Edits to a minibinder against an L7Ae-family protein

The target is a bacterial ribosomal protein L7Ae/L30e/S12e/Gadd45 domain-containing protein.

Target sequence: MSEQDLPRLNPSAQLSALLGIGCRSGATVVGLSAVRRAKGLALVFASSELAQRTLRELARLERGGTRVFQVQAMEVLTQGFGREDAHVIGVLRGDLARGLAKHIEEQES

Starting binder sequence: SRAELNYLRVRHRITLEIIEQEKRKMAELGASESDRRFLAFLQRNARRFAVDIPLMEVEVAIEEARQ

A model of the two together, with the target as the first chain:
Amino acid sequence: MSEQDLPRLNPSAQLSALLGIGCRSGATVVGLSAVRRAKGLALVFASSELAQRTLRELARLERGGTRVFQVQAMEVLTQGFGREDAHVIGVLRGDLARGLAKHIEEQES
Amino acid sequence: SRAELNYLRVRHRITLEIIEQEKRKMAELGASESDRRFLAFLQRNARRFAVDIPLMEVEVAIEEARQ
């Protein structure tokens, strides 16, 4: 397990809009403290600019089944829902998380 | 504020685009139960935008008239 091997993700307007819906609907948690406390996380998006210690901590969530991504230009994801200063976003298990995962896989192909 | 309204309008437009993309994929590739639930989730949120945007337009108009 290595934070250097965490999959990298380039943000998009569609991803940002979906995460914004999650904040509005309560399907997302914002911030490192919230992610540390949350149960039932399906996805975590973490700024690639975070300290290596923090990225290693987040990578350990994969042992519990959470998919963890490094994101370049994290502010693109947080723009427009009042959380531009957030460096970590978590998504709870549910319909949004499944749709996000599918969307991410489609961008990779 | 005006900026907040503009972001809400953009998110609404993008949500509608994603809805149409999902409908096309489901028509072409078949739809799982998970696909249908995600589409329903998106549609519910698009309806909330349609309600919330006019309300925010009124709030912004009032705020700007006070200035």

All structures and outcomes here come from computational prediction, not from measurement.

Mutant 1. N45→A shortens a polar residue in the binder's second helix that rests against target I21. The edit is predicted to be advantageous and is carried forward. A45 still meets I21, while binder Y7 gains a hydrogen bond to target Q79, binder F41 reaches target S25, and binder F49 loses touch with I21. A methyl group probably suits this hydrophobic neighbour better than an amide does, and alanine also favors a helix.

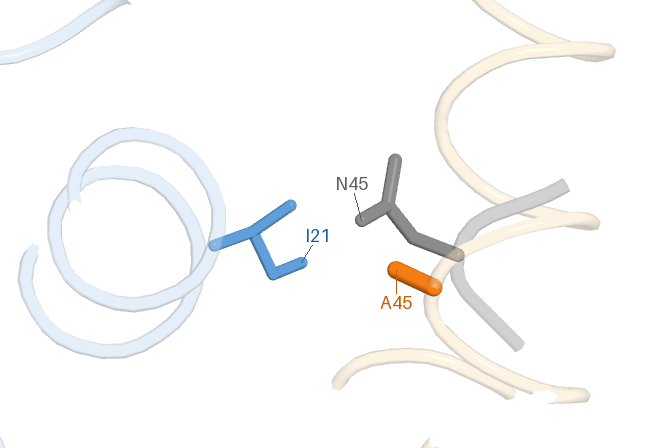
N45→A beside target I21, with the old side chain in gray, the new one in orange and the target in blue. Each close-up shows one of several predicted models, with close polar atoms joined by dashes; some don't hold up in repeat predictions, and the text doesn't count them.

Mutant 2. I18→Y puts an aromatic ring in the first helix, where isoleucine lies against target Q14 and L18. The prediction is severely damaging relative to the best design so far, so I18 stays. The mutant cannot be placed reliably on the target, perhaps because the ring is too large for the space.

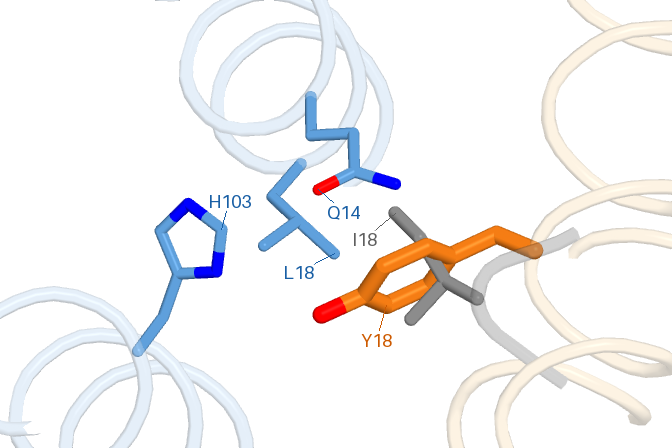
I18→Y with target Q14, L18 and H103.

Mutant 3. F38→R replaces a second-helix ring that sits against target L18, L96 and G99. This is predicted to be highly damaging and is dropped. No dependable binding arrangement emerges. Arginine would bring a charge into a nonpolar patch, probably at a high cost in lost hydration.

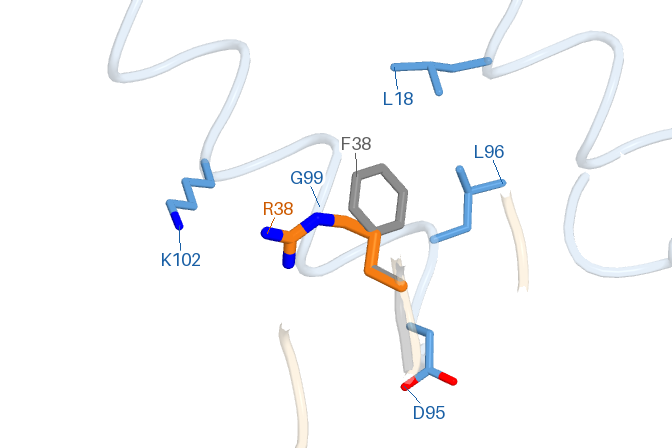
F38→R laid onto the earlier design's pose, with target L18, D95, L96, G99 and K102.

Mutant 4. T15→I changes a first-helix threonine that touches target I21. Predicted to be advantageous, it joins A45 in the best design so far. I15 spans target A17, L18 and I21, while binder R11 gains contact with A17 and binder F49 returns to I21. Exchanging the hydroxyl for more hydrocarbon likely covers this hydrophobic face more fully.

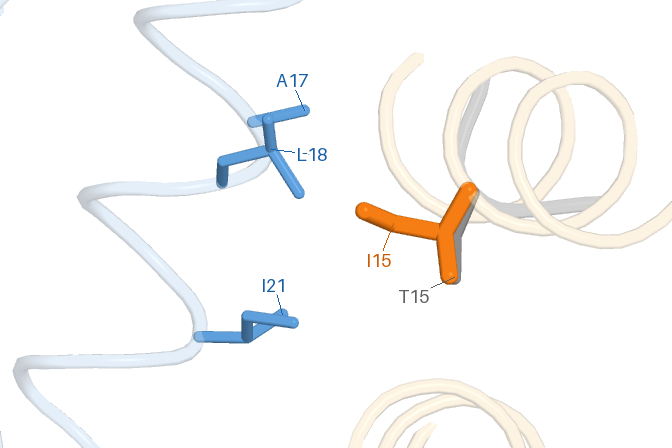
T15→I with target A17, L18 and I21.

Mutant 5. I14→T makes the reverse exchange next door, where isoleucine covers target A13, Q14 and A17. The edit is predicted to be damaging, and I14 is retained. T14 keeps Q14 and A17 but misses A13, and the contacts just gained by binder R11 and F49 disappear. The smaller, more polar residue seems to leave the surface incompletely covered.

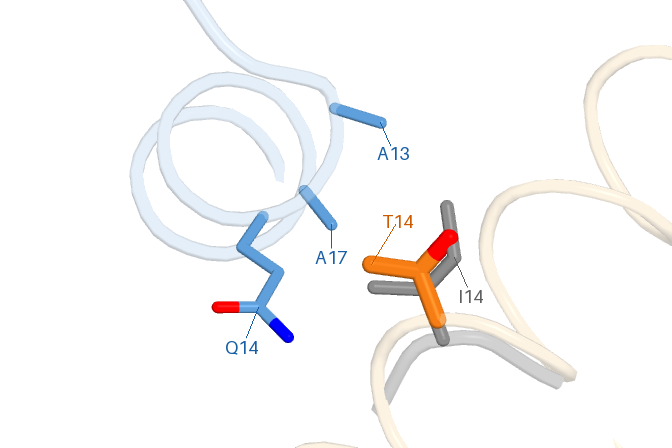
I14→T with target A13, Q14 and A17.

Mutant 6. R11→I replaces a first-helix arginine that now lies along target A17 and F81 and hydrogen bonds to the backbone of target Q79. The predicted effect is damaging, so the edit is set aside. I11 reaches only A17. Binder Q21 gains a hydrogen bond to target Q14, but binder Y7 and F41 stop resting on target Q79 and S25, respectively. Isoleucine may be too short, or branched too near the backbone, for this site.

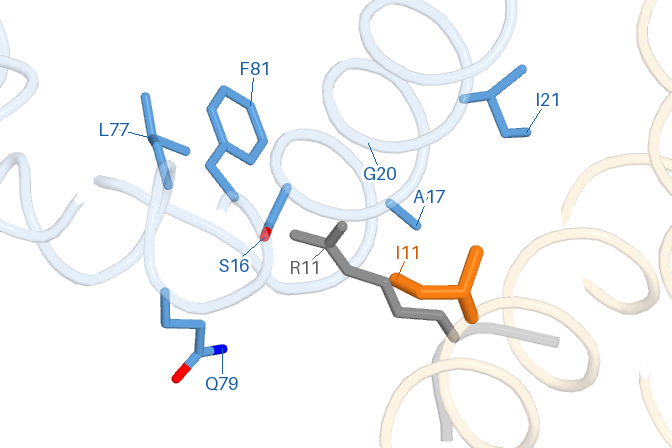
R11→I with nearby target residues, including A17, Q79 and F81.

Mutant 7. M26→I alters a first-helix residue with no persistent target contact. It is predicted to be tolerated, with no clear gain, and is not adopted. I26 also stays off the target, which probably explains the indifference, although binder R48 comes to rest on target R24.

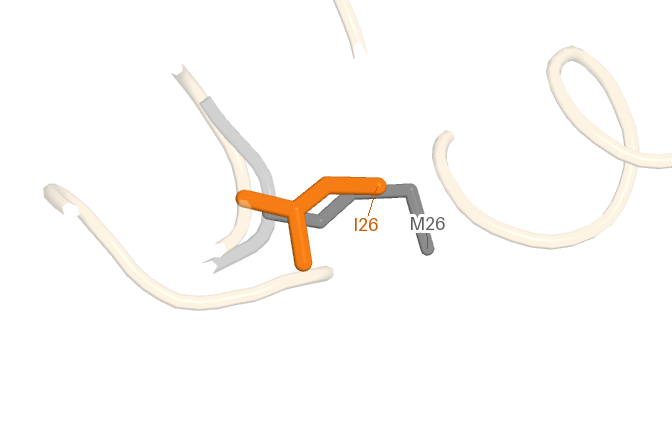
M26→I, with no target residue close enough to draw.

Mutant 8. R11→M again removes the arginine that touches target A17, F81 and the Q79 backbone. This edit is predicted to be advantageous and is kept. M11 only grazes A17 in this model, and binder Y7 no longer leans on Q79, so the contacts do not explain the gain. One possibility is that methionine sheds the charge while preserving a flexible, unbranched reach that isoleucine lacks.

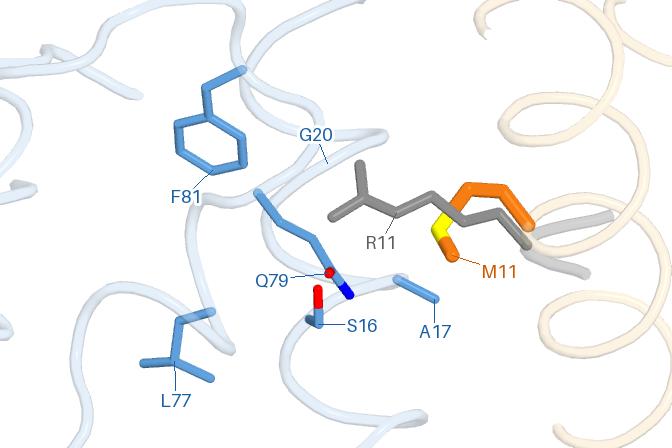
R11→M with nearby target residues, including A17, G20, Q79 and F81.

Mutant 9. Y7→S puts a small polar residue in place of a first-helix ring lying over target G80. A strongly damaging effect is predicted, and the edit is discarded. S7 makes only glancing contact with G80. Glycine leaves its backbone exposed, and serine is probably too short to cover it.

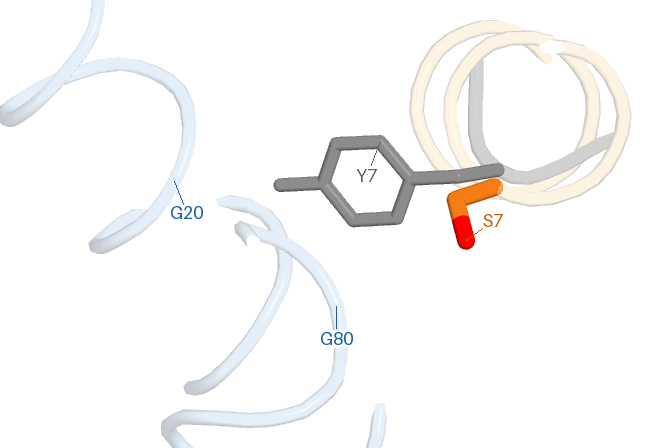
Y7→S with target G20 and G80.

Mutant 10. I18→N exchanges the isoleucine against target Q14 and L18 for an amide of similar size. It is predicted to be severely damaging and is not kept. The model finds no convincing placement for the binder. Since little bulk changes, the likely cause is polarity beside the target leucine, perhaps compounded by asparagine's poor fit to helices.

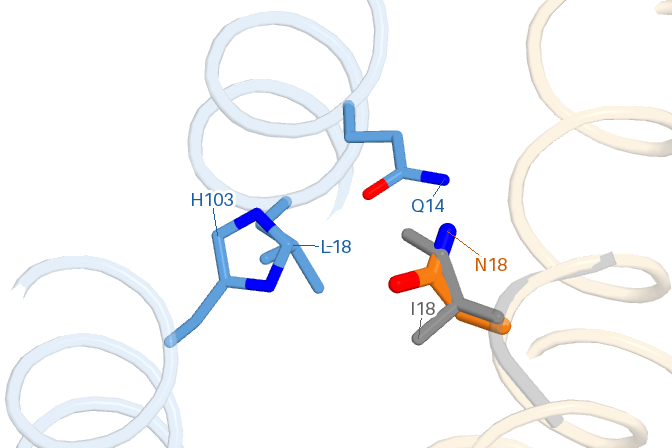
I18→N laid onto the earlier design's pose, with target Q14, L18 and H103.

Mutant 11. I18→V trims a carbon from the same isoleucine touching target Q14 and L18. The prediction is damaging, though less so than for tyrosine or asparagine, and I18 remains. V18 holds Q14 but loses L18. Together these substitutions suggest a need for a nonpolar side chain long enough to reach L18 without crowding it.

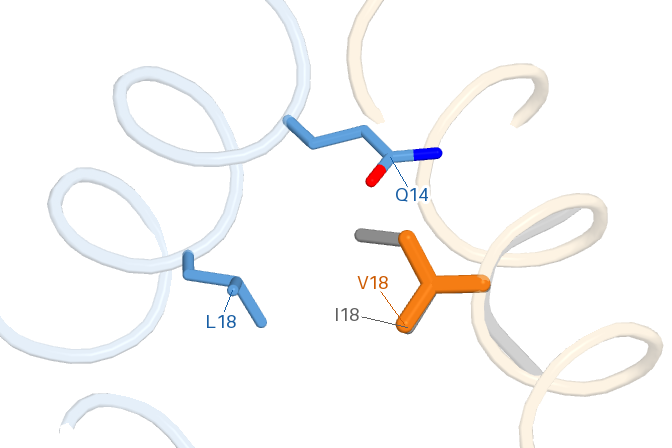
I18→V with target Q14 and L18.

Mutant 12. F38→R recurs, now in a binder carrying I15 and M11, with the ring still against target L18, L96 and G99. Once more it is predicted to be highly damaging and is dropped. The binder's position is again uncertain, suggesting that gains in the first helix cannot make up for losing this hydrophobic anchor.

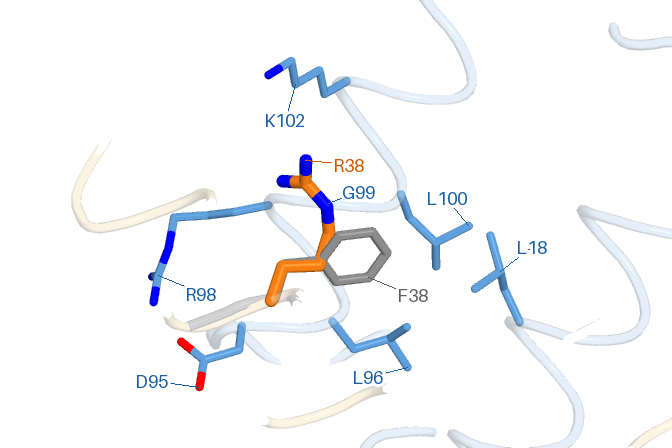
F38→R laid onto the earlier design's pose, among target residues including L18, L96 and G99.

Mutant 13. M56→L changes a second-helix residue that does not consistently meet the target. The swap is predicted to be tolerated but brings no benefit, so M56 stays. L56 likewise makes no lasting contact, and either nonpolar, helix-favoring residue presumably serves here.

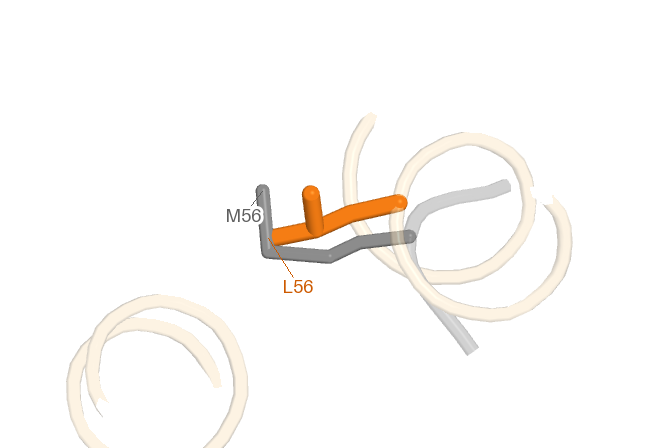
M56→L, with no target residue close enough to draw.

Mutant 14. R48→I replaces a second-helix arginine that lightly brushes target R24 and S25. The edit is predicted to be very damaging and is left behind. No reliable complex results, and the slight original contacts do not account for so large an effect. A long polar side chain may suit this site better than a branched hydrophobic one.

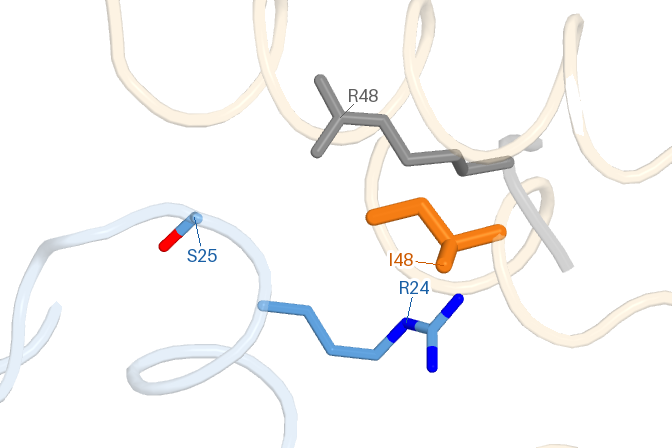
R48→I with target R24 and S25.

Mutant 15. A3→E adds a negative charge near the binder's N terminus, where alanine has no regular target partner. It is predicted to be tolerated, and the best design so far is unchanged. E3 finds no partner either, probably lying too far away to matter. A like-charge approach between binder E22 and target E106 disappears without evident benefit.

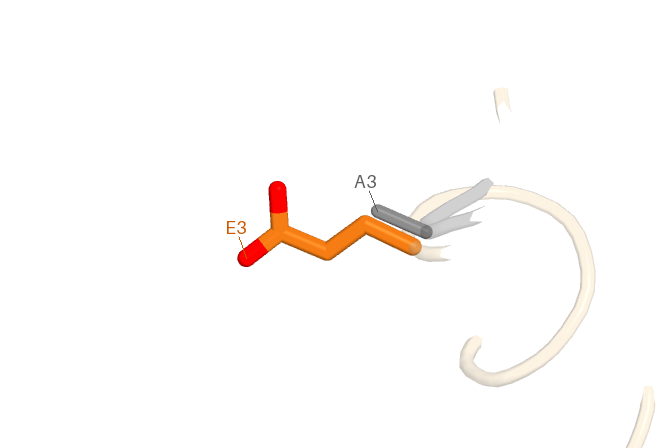
A3→E, with no target residue close enough to draw.

Mutant 16. Y7→R swaps the ring over target G80 for a long, charged side chain. The prediction is advantageous, and R7 is carried forward. It extends along target G80, F81 and G82. Binder I15 also picks up contact with target L18, and binder R48 hydrogen bonds to the backbone of target R24, despite bringing like charges close. Given the serine result, reach probably matters more than aromaticity at position 7.

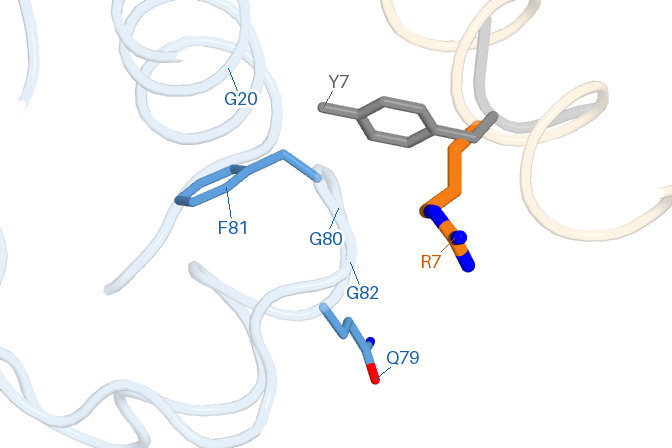
Y7→R with target G20, Q79, G80, F81 and G82.

Mutant 17. I15→Y enlarges the residue spanning target A17, L18 and I21. This is predicted to be severely damaging, so I15 stays. The mutant has no trustworthy placement on the target. Isoleucine apparently fills the room that threonine left, whereas tyrosine overfills it.

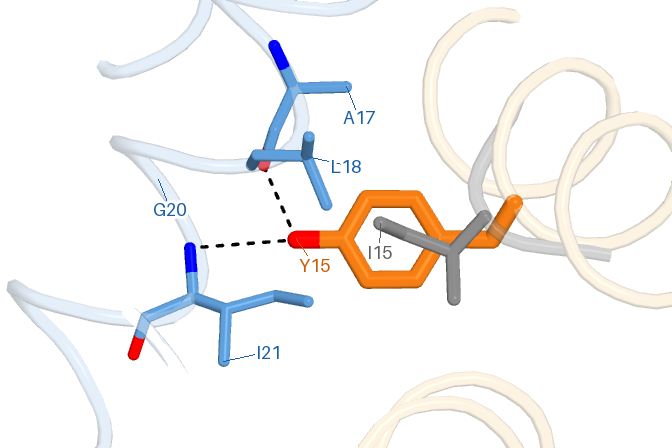
I15→Y with target A17, L18, G20 and I21.

Mutant 18. R48→Y replaces the arginine that hydrogen bonds to the backbone of target R24 while sitting near its positive charge. The edit is predicted to be damaging and is not adopted. Y48 makes no sustained target contact. Losing the hydrogen bond may outweigh any relief from repulsion, though that cannot be the whole story, since isoleucine fares badly in a design without that bond.

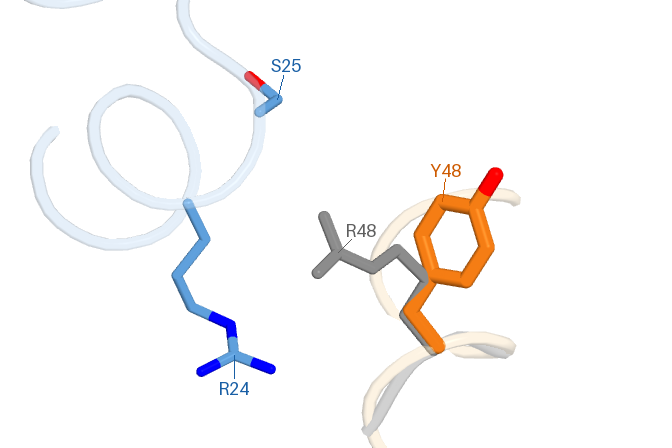
R48→Y with target R24 and S25.

The best design overall is mutant 16, which combines Y7→R, R11→M, T15→I and N45→A. It is predicted to be far better than the start, and its interface is modelled with confidence.

Final binder sequence: SRAELNRLRVMHRIILEIIEQEKRKMAELGASESDRRFLAFLQRAARRFAVDIPLMEVEVAIEEARQ

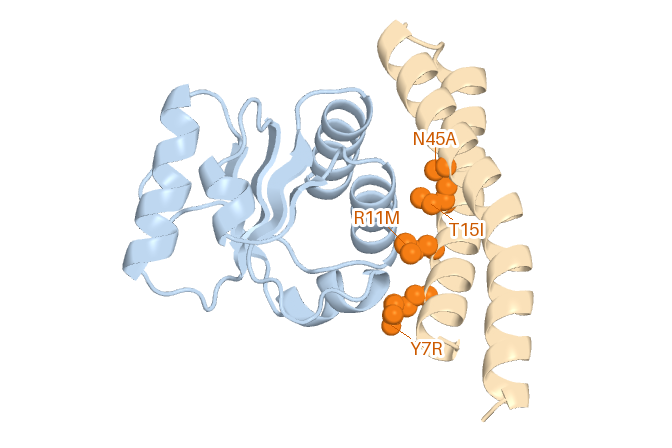
The final complex, with the target in pale blue, the binder in pale orange and the side chains that differ from the start as orange spheres.

The predictions favor a binder that covers target A17, L18, I21 and L96 with closely fitted nonpolar side chains. Isoleucine is preferred at binder positions 14, 15 and 18, phenylalanine over arginine at 38, and a small alanine at 45, flanked on target I21 by binder F41 and F49. Long, flexible residues are favored nearer the N terminus: binder R7 runs along target G80 to G82, and in the final model binder M11 lies against target A17, G20 and F81. Arginine is also preferred at binder position 48, despite the nearby positive charge. Binder K25, D35 and D52 form salt bridges with target E106, K102 and R24, respectively, though no edit tests their value.

The predictions argue against tyrosine at binder positions 15 and 18, smaller or more polar residues at 14, 15 and 18, a positive charge at 38, a short side chain at 7, isoleucine at 11, and isoleucine or tyrosine at 48. The edits away from the interface, at 3, 26 and 56, make little predicted difference.